# Side-chain swaps in a minibinder against a four helix bundle protein

The target was a four helix bundle protein from the PVC group, or possibly one domain of it.

Target sequence: MNTFEDLECYMLARKLRKEVSLFCKTLPREEEYRLKDQIIRSSRSITANIAEGYGRHHHQENIQFCRTARGSLTETLEHLNVALDEEYLTAEVYGTLRVLLEDAWKVLNGYISYLKRCAANGVPDN

Starting minibinder sequence: MTDEERLEELERKRDEVTRRLKEELPGVDADAVFSGAGDDDDDDDEPAISEELLEAFASVFFVR

Computed backbone of the complex, before any changes:
Amino acid sequence: MNTFEDLECYMLARKLRKEVSLFCKTLPREEEYRLKDQIIRSSRSITANIAEGYGRHHHQENIQFCRTARGSLTETLEHLNVALDEEYLTAEVYGTLRVLLEDAWKVLNGYISYLKRCAANGVPDN
Amino acid sequence: MTDEERLEELERKRDEVTRRLKEELPGVDADAVFSGAGDDDDDDDEPAISEELLEAFASVFFVR
């Protein structure tokens, strides 16, 4: 069965979610209910919204969930910026995560445009 | 295929879609498609494109 798991934007966002989760294990205990909680929530919201949008019947609903996922991507970037500023991340590790995030961002933007074009071309919802 | 090779392939696919959009729809800012510039929740009116270009688009977004 082909699912949202076959979407490139989902695969990239899932990889980002995994890498962020691994990073969060290194955060000091004082951040457990602060930065750690924020990053985990935002990074999980990316993949959750992509999956939920895919499960919607109409392209316009799917697009709106993808826009919400895009917002969660930028929120995750801000949390990584905080991690960099607090010196929880080296510039090297931050750069690696940022490249992955930017690739997910680009593919997700393209997916949104693709869905808009499907709607314009009269491609059936599903 | 390595993650690096996969990301390079995705970039080539994005570049090809951008090039074809410029050819088919010269009034559309094709360079903004993957950057998200100008995507407004209230402004979703996009022109239709050829089925061939739509298929090329799809190749960027689905593993196949």

All structures here were modelled, and every effect on binding is a prediction rather than a measurement.

## Step 1: p.Asp41Asn + p.Arg64Gln

Predicted binding was unchanged by p.Asp41Asn + p.Arg64Gln. The starting design could not be placed reliably on the target, so there were no old contacts to compare. In the variant, binder loop residue Asn41 hydrogen-bonded to target Arg67, while the binder's terminal Gln64 found no lasting partner. The starting design remained the template, the best design so far, on which the next swaps were made.

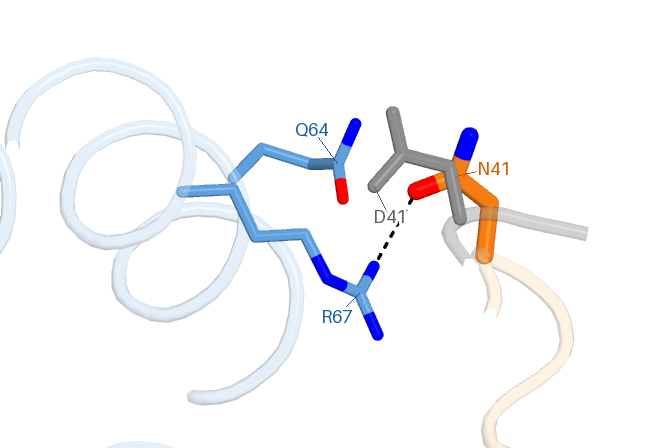
The p.Asp41Asn swap, with the old side chain in gray, the new one in orange, and target Gln64 and Arg67 in blue. Throughout, dashed lines are the polar contacts of just the one model drawn; the text counts only contacts that most of the models share.

## Step 2: p.Phe34Gln + p.Asp40Trp + p.Ala58Phe

Together, p.Phe34Gln + p.Asp40Trp + p.Ala58Phe were predicted to be harmful and were dropped. The binder lost an aromatic ring from helix 2 and gained bulky ones in the following loop and helix 3. Neither design had a dependable pose, so contacts could not explain the result.

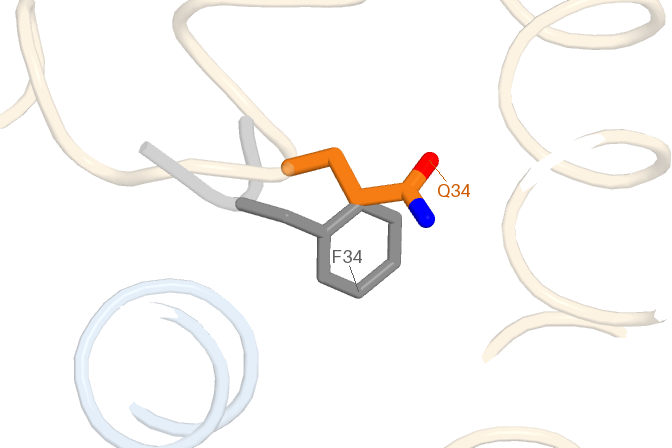
The p.Phe34Gln swap, with the old binder overlaid on the new pose and no target residue near enough to draw.

## Step 3: p.Leu7His + p.Leu21Glu + p.Asp39Tyr

The combination p.Leu7His + p.Leu21Glu + p.Asp39Tyr left predicted binding about the same. Two leucines in binder helix 1 became polar and a loop acid became aromatic, but the placement remained uncertain. The template stayed as it was.

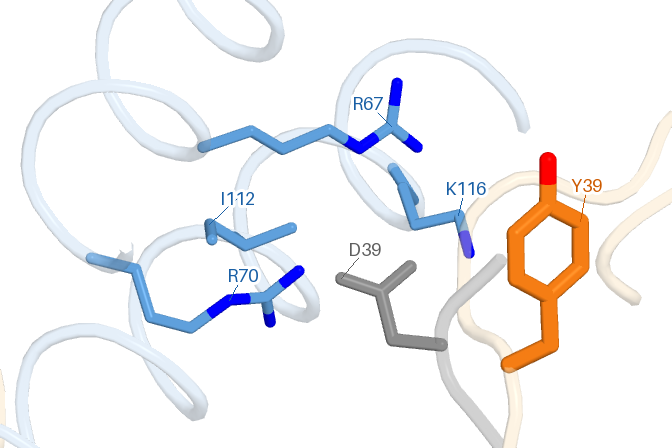
The p.Asp39Tyr swap, with target Arg67, Arg70, Ile112 and Lys116.

## Step 4: p.Phe34Trp

The swap p.Phe34Trp was predicted to stabilize the complex, and this variant became the template. The binder now had a defined pose, in which Trp34 of helix 2 rested against target Lys106 and Gly110 and made a backbone hydrogen bond with target Asn109. Glycine leaves open space on a helix surface, and the larger indole ring probably covered it, along with the lysine's carbon chain, better than phenylalanine could.

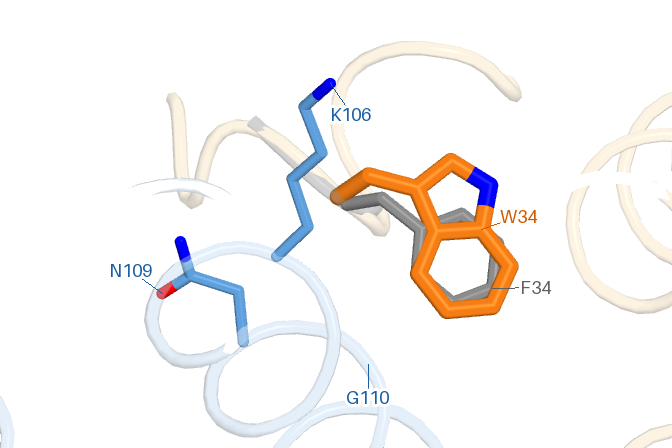
The p.Phe34Trp swap, with target Lys106, Asn109 and Gly110.

## Step 5: p.Glu11Arg

With p.Glu11Arg, predicted binding was unchanged, as was the template. Glu11 in binder helix 1 had no persistent contact, whereas Arg11 formed a salt bridge with target Asp103. Elsewhere, binder Pro47 lost its backbone hydrogen bond with target Arg117, which may have offset the gain.

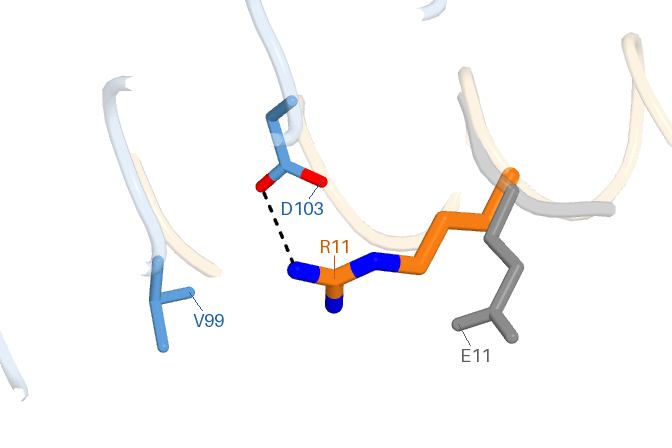
The p.Glu11Arg swap, with target Val99 and Asp103.

## Step 6: p.Arg6Met + p.Asp39Val + p.Ser50Gln

Predicted binding was reduced by p.Arg6Met + p.Asp39Val + p.Ser50Gln, so the set was discarded. In the template, Arg6 of helix 1 paired with target Glu8, loop residue Asp39 formed salt bridges with target Arg67, Arg70 and Lys116, and Ser50 only grazed target Asn121. The variant had no reliable pose. Removing complementary charges was a plausible cause, though no single swap could be blamed.

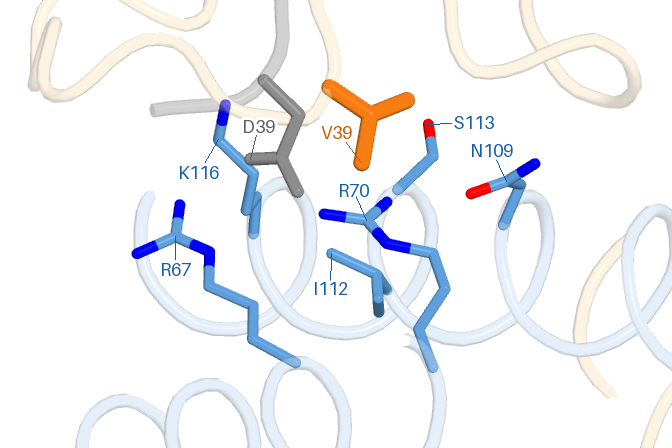
The p.Asp39Val swap, with target residues including Arg67, Arg70 and Lys116.

## Step 7: p.Asp39Leu + p.Glu46Asp + p.Ile49His

The loop swaps p.Asp39Leu + p.Glu46Asp + p.Ile49His were predicted to destabilize the complex and were not kept. Binder Asp39 again lost its charge. Binder Glu46 had formed salt bridges with target Lys116 and Arg117, while binder Ile49 had lain against target Arg117 and shared a backbone hydrogen bond with target Asn121. The pose became uncertain, and any of the three could have contributed.

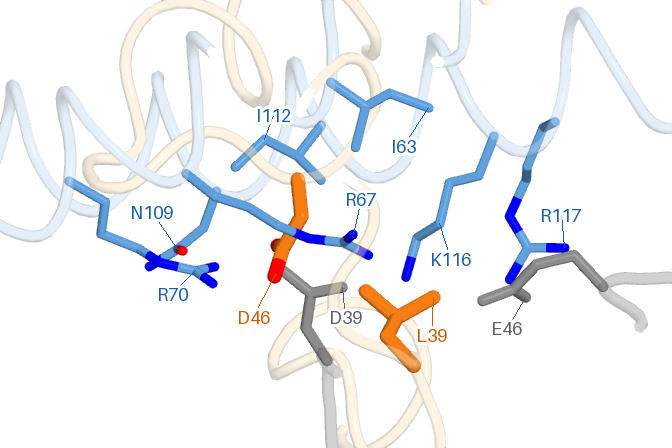
The p.Asp39Leu + p.Glu46Asp swaps, overlaid on the template's pose, with target residues including Arg67, Arg70, Lys116 and Arg117.

## Step 8: p.Phe62Val

The swap p.Phe62Val was predicted to be harmless, but was not adopted. Phe62 in the binder's tail had leaned on target Leu7 and Tyr114, whereas valine only just reached Leu7. That aromatic packing apparently contributed little.

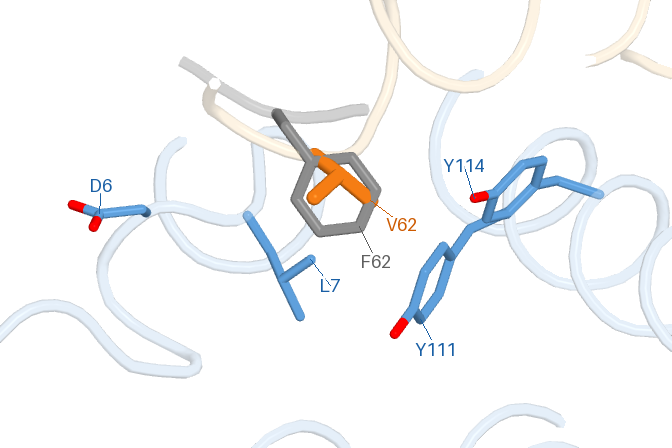
The p.Phe62Val swap, with target Asp6, Leu7, Tyr111 and Tyr114.

## Step 9: p.Ala58Gly

Predicted binding improved with p.Ala58Gly, which entered the template. Ala58 in binder helix 3 had sat against target Tyr114. Glycine kept only a faint contact there, but neighbouring binder Phe57 gained packing against target Ser113. Glycine usually costs helix stability, yet here removing a methyl group may have let the helix settle more favorably on the target.

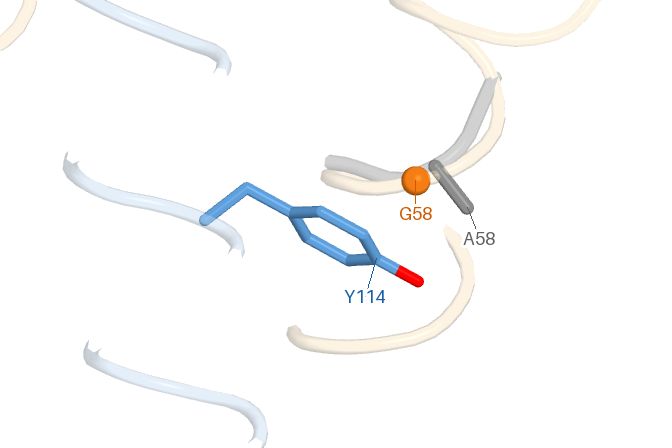
The p.Ala58Gly swap, with target Tyr114.

## Step 10: p.Phe61Tyr

The swap p.Phe61Tyr was predicted to destabilize the complex severely and was rejected. Phe61 in binder helix 3 had nestled among target Val107, Gly110, Tyr111 and Tyr114, with a main-chain hydrogen bond to target Glu8. With tyrosine, the binder could no longer be placed reliably. The added hydroxyl probably lacked either room or a hydrogen-bond partner in this largely nonpolar site.

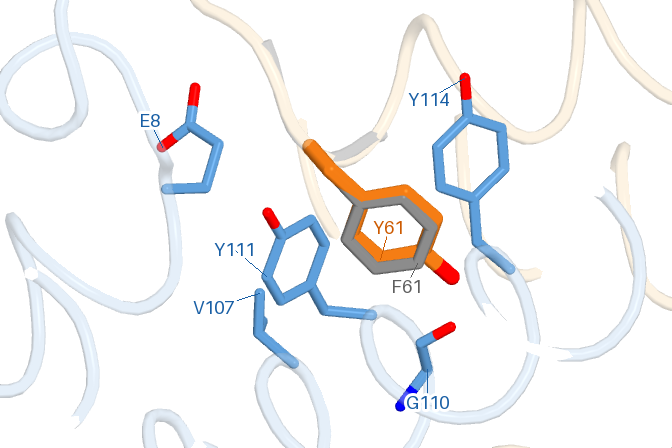
The p.Phe61Tyr swap, with target Glu8, Val107, Gly110, Tyr111 and Tyr114.

## Step 11: p.Asp3Ser

After p.Asp3Ser, predicted binding was essentially unchanged, and the template kept its aspartate. Asp3 in binder helix 1 had formed a salt bridge with target Lys15, which serine merely brushed. Charge pairs near a helix end are often well exposed to water, which may explain why this one mattered little.

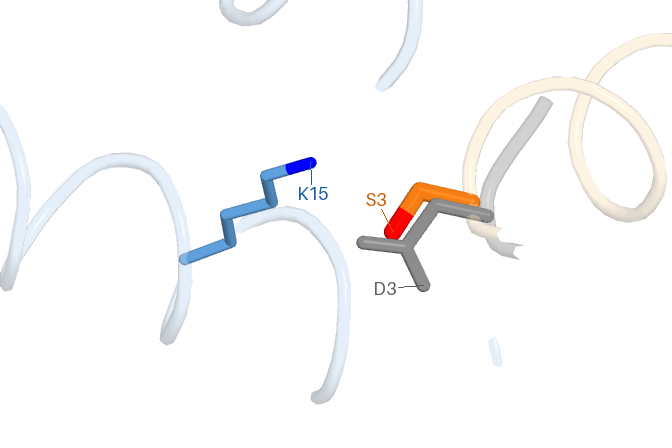
The p.Asp3Ser swap, with target Lys15.

## Step 12: p.Trp34Ala

Predicted binding was greatly reduced by p.Trp34Ala, so tryptophan stayed. Alanine removed the binder ring that had covered target Lys106 and Gly110, and the defined pose disappeared. Together with step 4, this suggested that the large indole anchored helix 2.

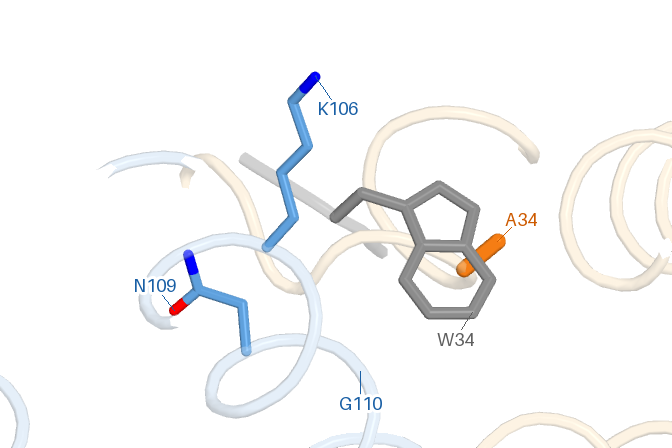
The p.Trp34Ala swap, overlaid on the template's pose, with target Lys106, Asn109 and Gly110.

## Step 13: p.Ser35Tyr

The helix 2 swap p.Ser35Tyr was predicted to be harmful and was set aside. Binder Ser35 had made a backbone hydrogen bond with target Asn109. Tyrosine instead made one with target Trp105 and lay against target Lys106, while binder Leu54 gained contact with target Cys118. However, binder Trp34 lost its hydrogen bond with target Asn109, and binder Asp39 lost its salt bridges with target Arg67 and Lys116. The bulkier residue seemed to gain contacts at the expense of more valuable ones.

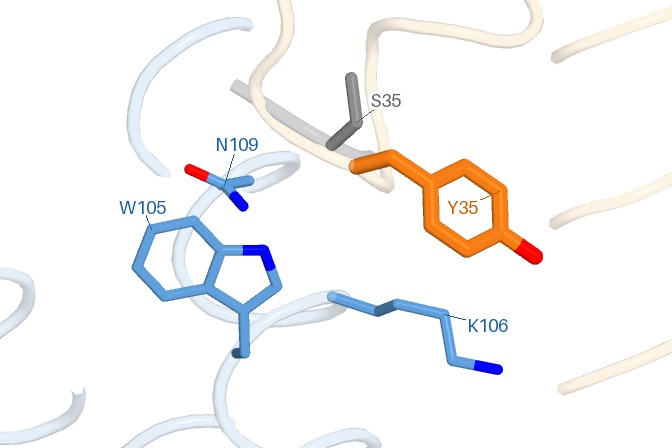
The p.Ser35Tyr swap, with target Trp105, Lys106 and Asn109.

## Step 14: p.Ser35Ile + p.Phe57Ile

The pair p.Ser35Ile + p.Phe57Ile sharply reduced predicted binding and was dropped. In the template, Ser35 bonded with target Asn109, and Phe57 of helix 3 spread across target Ser113, Tyr114 and Arg117. The variant had no trustworthy pose. Beta-branched isoleucine may have fitted poorly at either site, but the effects could not be separated.

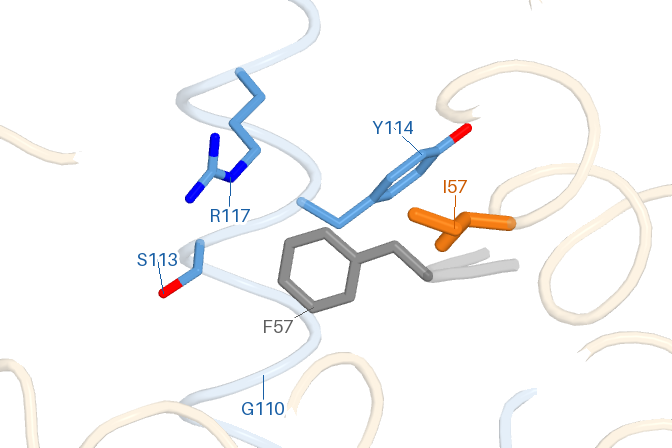
The p.Phe57Ile swap, with target Gly110, Ser113, Tyr114 and Arg117.

## Step 15: p.Leu7Gln + p.Phe57Leu

Combining p.Leu7Gln + p.Phe57Leu was predicted to destabilize the complex, and the template stood. Binder Leu7 in helix 1 had skimmed target Leu12 and Asp103, and glutamine gained a hydrogen bond to the latter. Binder Leu57 still met target Tyr114 but lacked phenylalanine's contacts with Ser113 and Arg117. This smaller footprint was a plausible cause, although neither swap was tested alone.

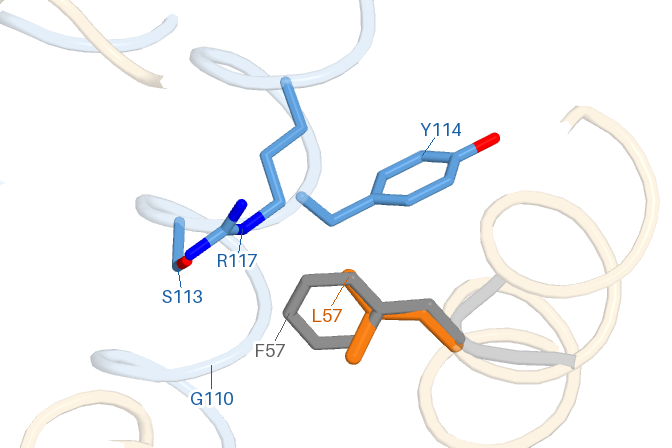
The p.Phe57Leu swap, with target Gly110, Ser113, Tyr114 and Arg117.

## Step 16: p.Asp41Ala

The loop swap p.Asp41Ala was predicted to be harmless, without displacing the template. Binder Asp41 had only marginal contact with target Gln64 and Arg67, and alanine just grazed Arg67. Binder Asp40 also lost its backbone hydrogen bond with that arginine, apparently at little cost.

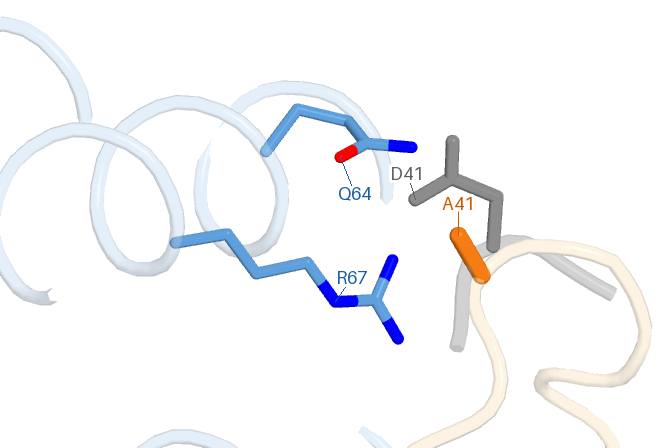
The p.Asp41Ala swap, with target Gln64 and Arg67.

## Step 17: p.Gly38Asp + p.Phe61Met

The pair p.Gly38Asp + p.Phe61Met was predicted to be helpful, and both joined the template. In the binder loop, Gly38 had no lasting contact, whereas Asp38 hydrogen-bonded to target Ser113. Binder Met61 no longer met target Val107 but kept the main-chain bond to target Glu8 and the packing against Gly110, Tyr111 and Tyr114. Binder Phe57 now also reached target Gly110, and binder Phe62 reached target Asp6. Flexible, nonpolar methionine seemed to fit where tyrosine had not, though the gain could have come from either swap.

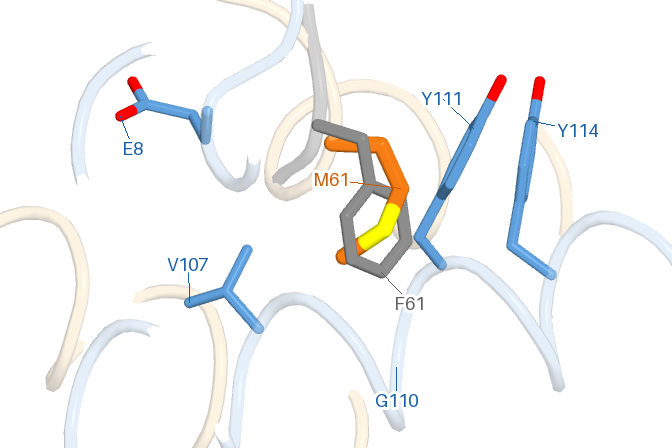
The p.Phe61Met swap, with target Glu8, Val107, Gly110, Tyr111 and Tyr114.

## Step 18: p.Arg14Met + p.Asp40Thr + p.Glu46Ala

Predicted binding was improved by p.Arg14Met + p.Asp40Thr + p.Glu46Ala, and all three were kept. Arg14 in binder helix 1 had held a positive charge near target Lys106, whereas neutral methionine lightly contacted Lys106 and Val107. In the binder loop, Thr40 exchanged aspartate's backbone hydrogen bond with target Arg67 for glancing contacts with Arg67 and Lys116. Binder Ala46 stayed against target Lys116 but lost glutamate's salt bridge with Arg117.

Elsewhere, binder Ala48 and Leu54 gained packing against target Ala120 and Cys118, respectively. Relief of repulsion and the added packing may have outweighed the lost polar contacts, but no swap could be credited alone.

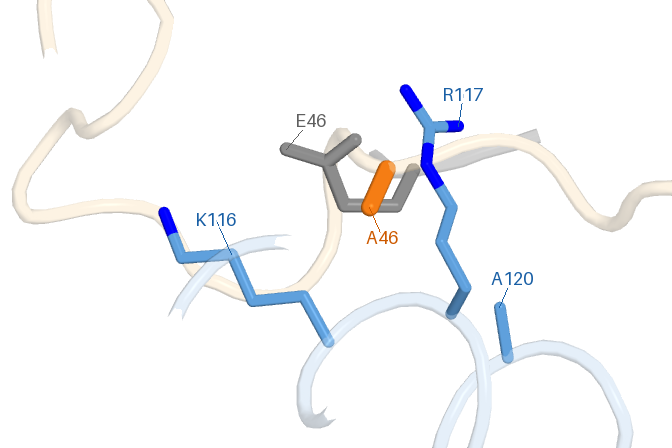
The p.Glu46Ala swap, with target Lys116, Arg117 and Ala120.

## The resulting design

Step 18 gave the best design overall, carrying p.Arg14Met + p.Phe34Trp + p.Gly38Asp + p.Asp40Thr + p.Glu46Ala + p.Ala58Gly + p.Phe61Met. Its predicted binding was greatly improved over the start, and its interface was modelled with confidence.

Final sequence: MTDEERLEELERKMDEVTRRLKEELPGVDADAVWSGADDTDDDDDAPAISEELLEAFGSVMFVR

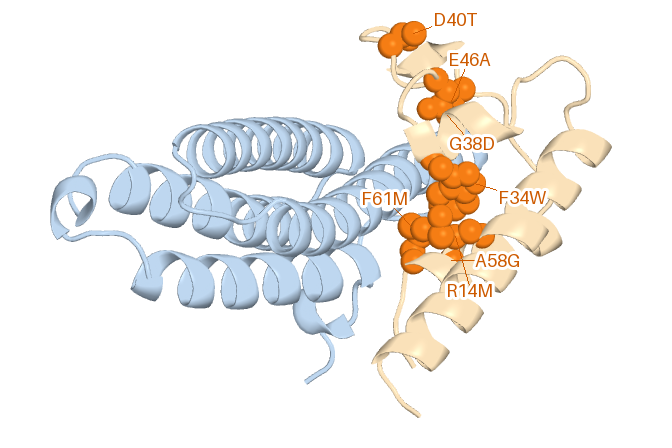
The whole final complex, with the target in pale blue, the binder in pale orange, and side chains that differ from the start as orange spheres.

## What this target wants from a binder

The predictions favored nonpolar coverage of the target helix running from Lys106 to Asn121, especially around Gly110 and Tyr114. On the binder, that meant tryptophan at position 34, methionine or phenylalanine at 61, and probably phenylalanine at 57, with glycine preferred over alanine at 58. Binder Ile49 and Leu54 extended the packing to target Arg117, and the main chain of binder Met61 and Val63 bonded with target Glu8 and Asp6.

They also appeared to favor acids facing target Arg67, Arg70 and Lys116, supplied by binder Asp39 and Asp43, although the former was never swapped alone and the latter never at all. An aspartate at binder position 38 and a neutral residue at 14 were likewise supported only in combination.

The predictions argued against alanine at binder position 34, tyrosine at 61 and bulk in place of Ser35, and less firmly against aliphatic residues at 39 or 57. Adding a salt bridge at binder position 11, removing one at 3, or trimming the ring at 62 made little predicted difference.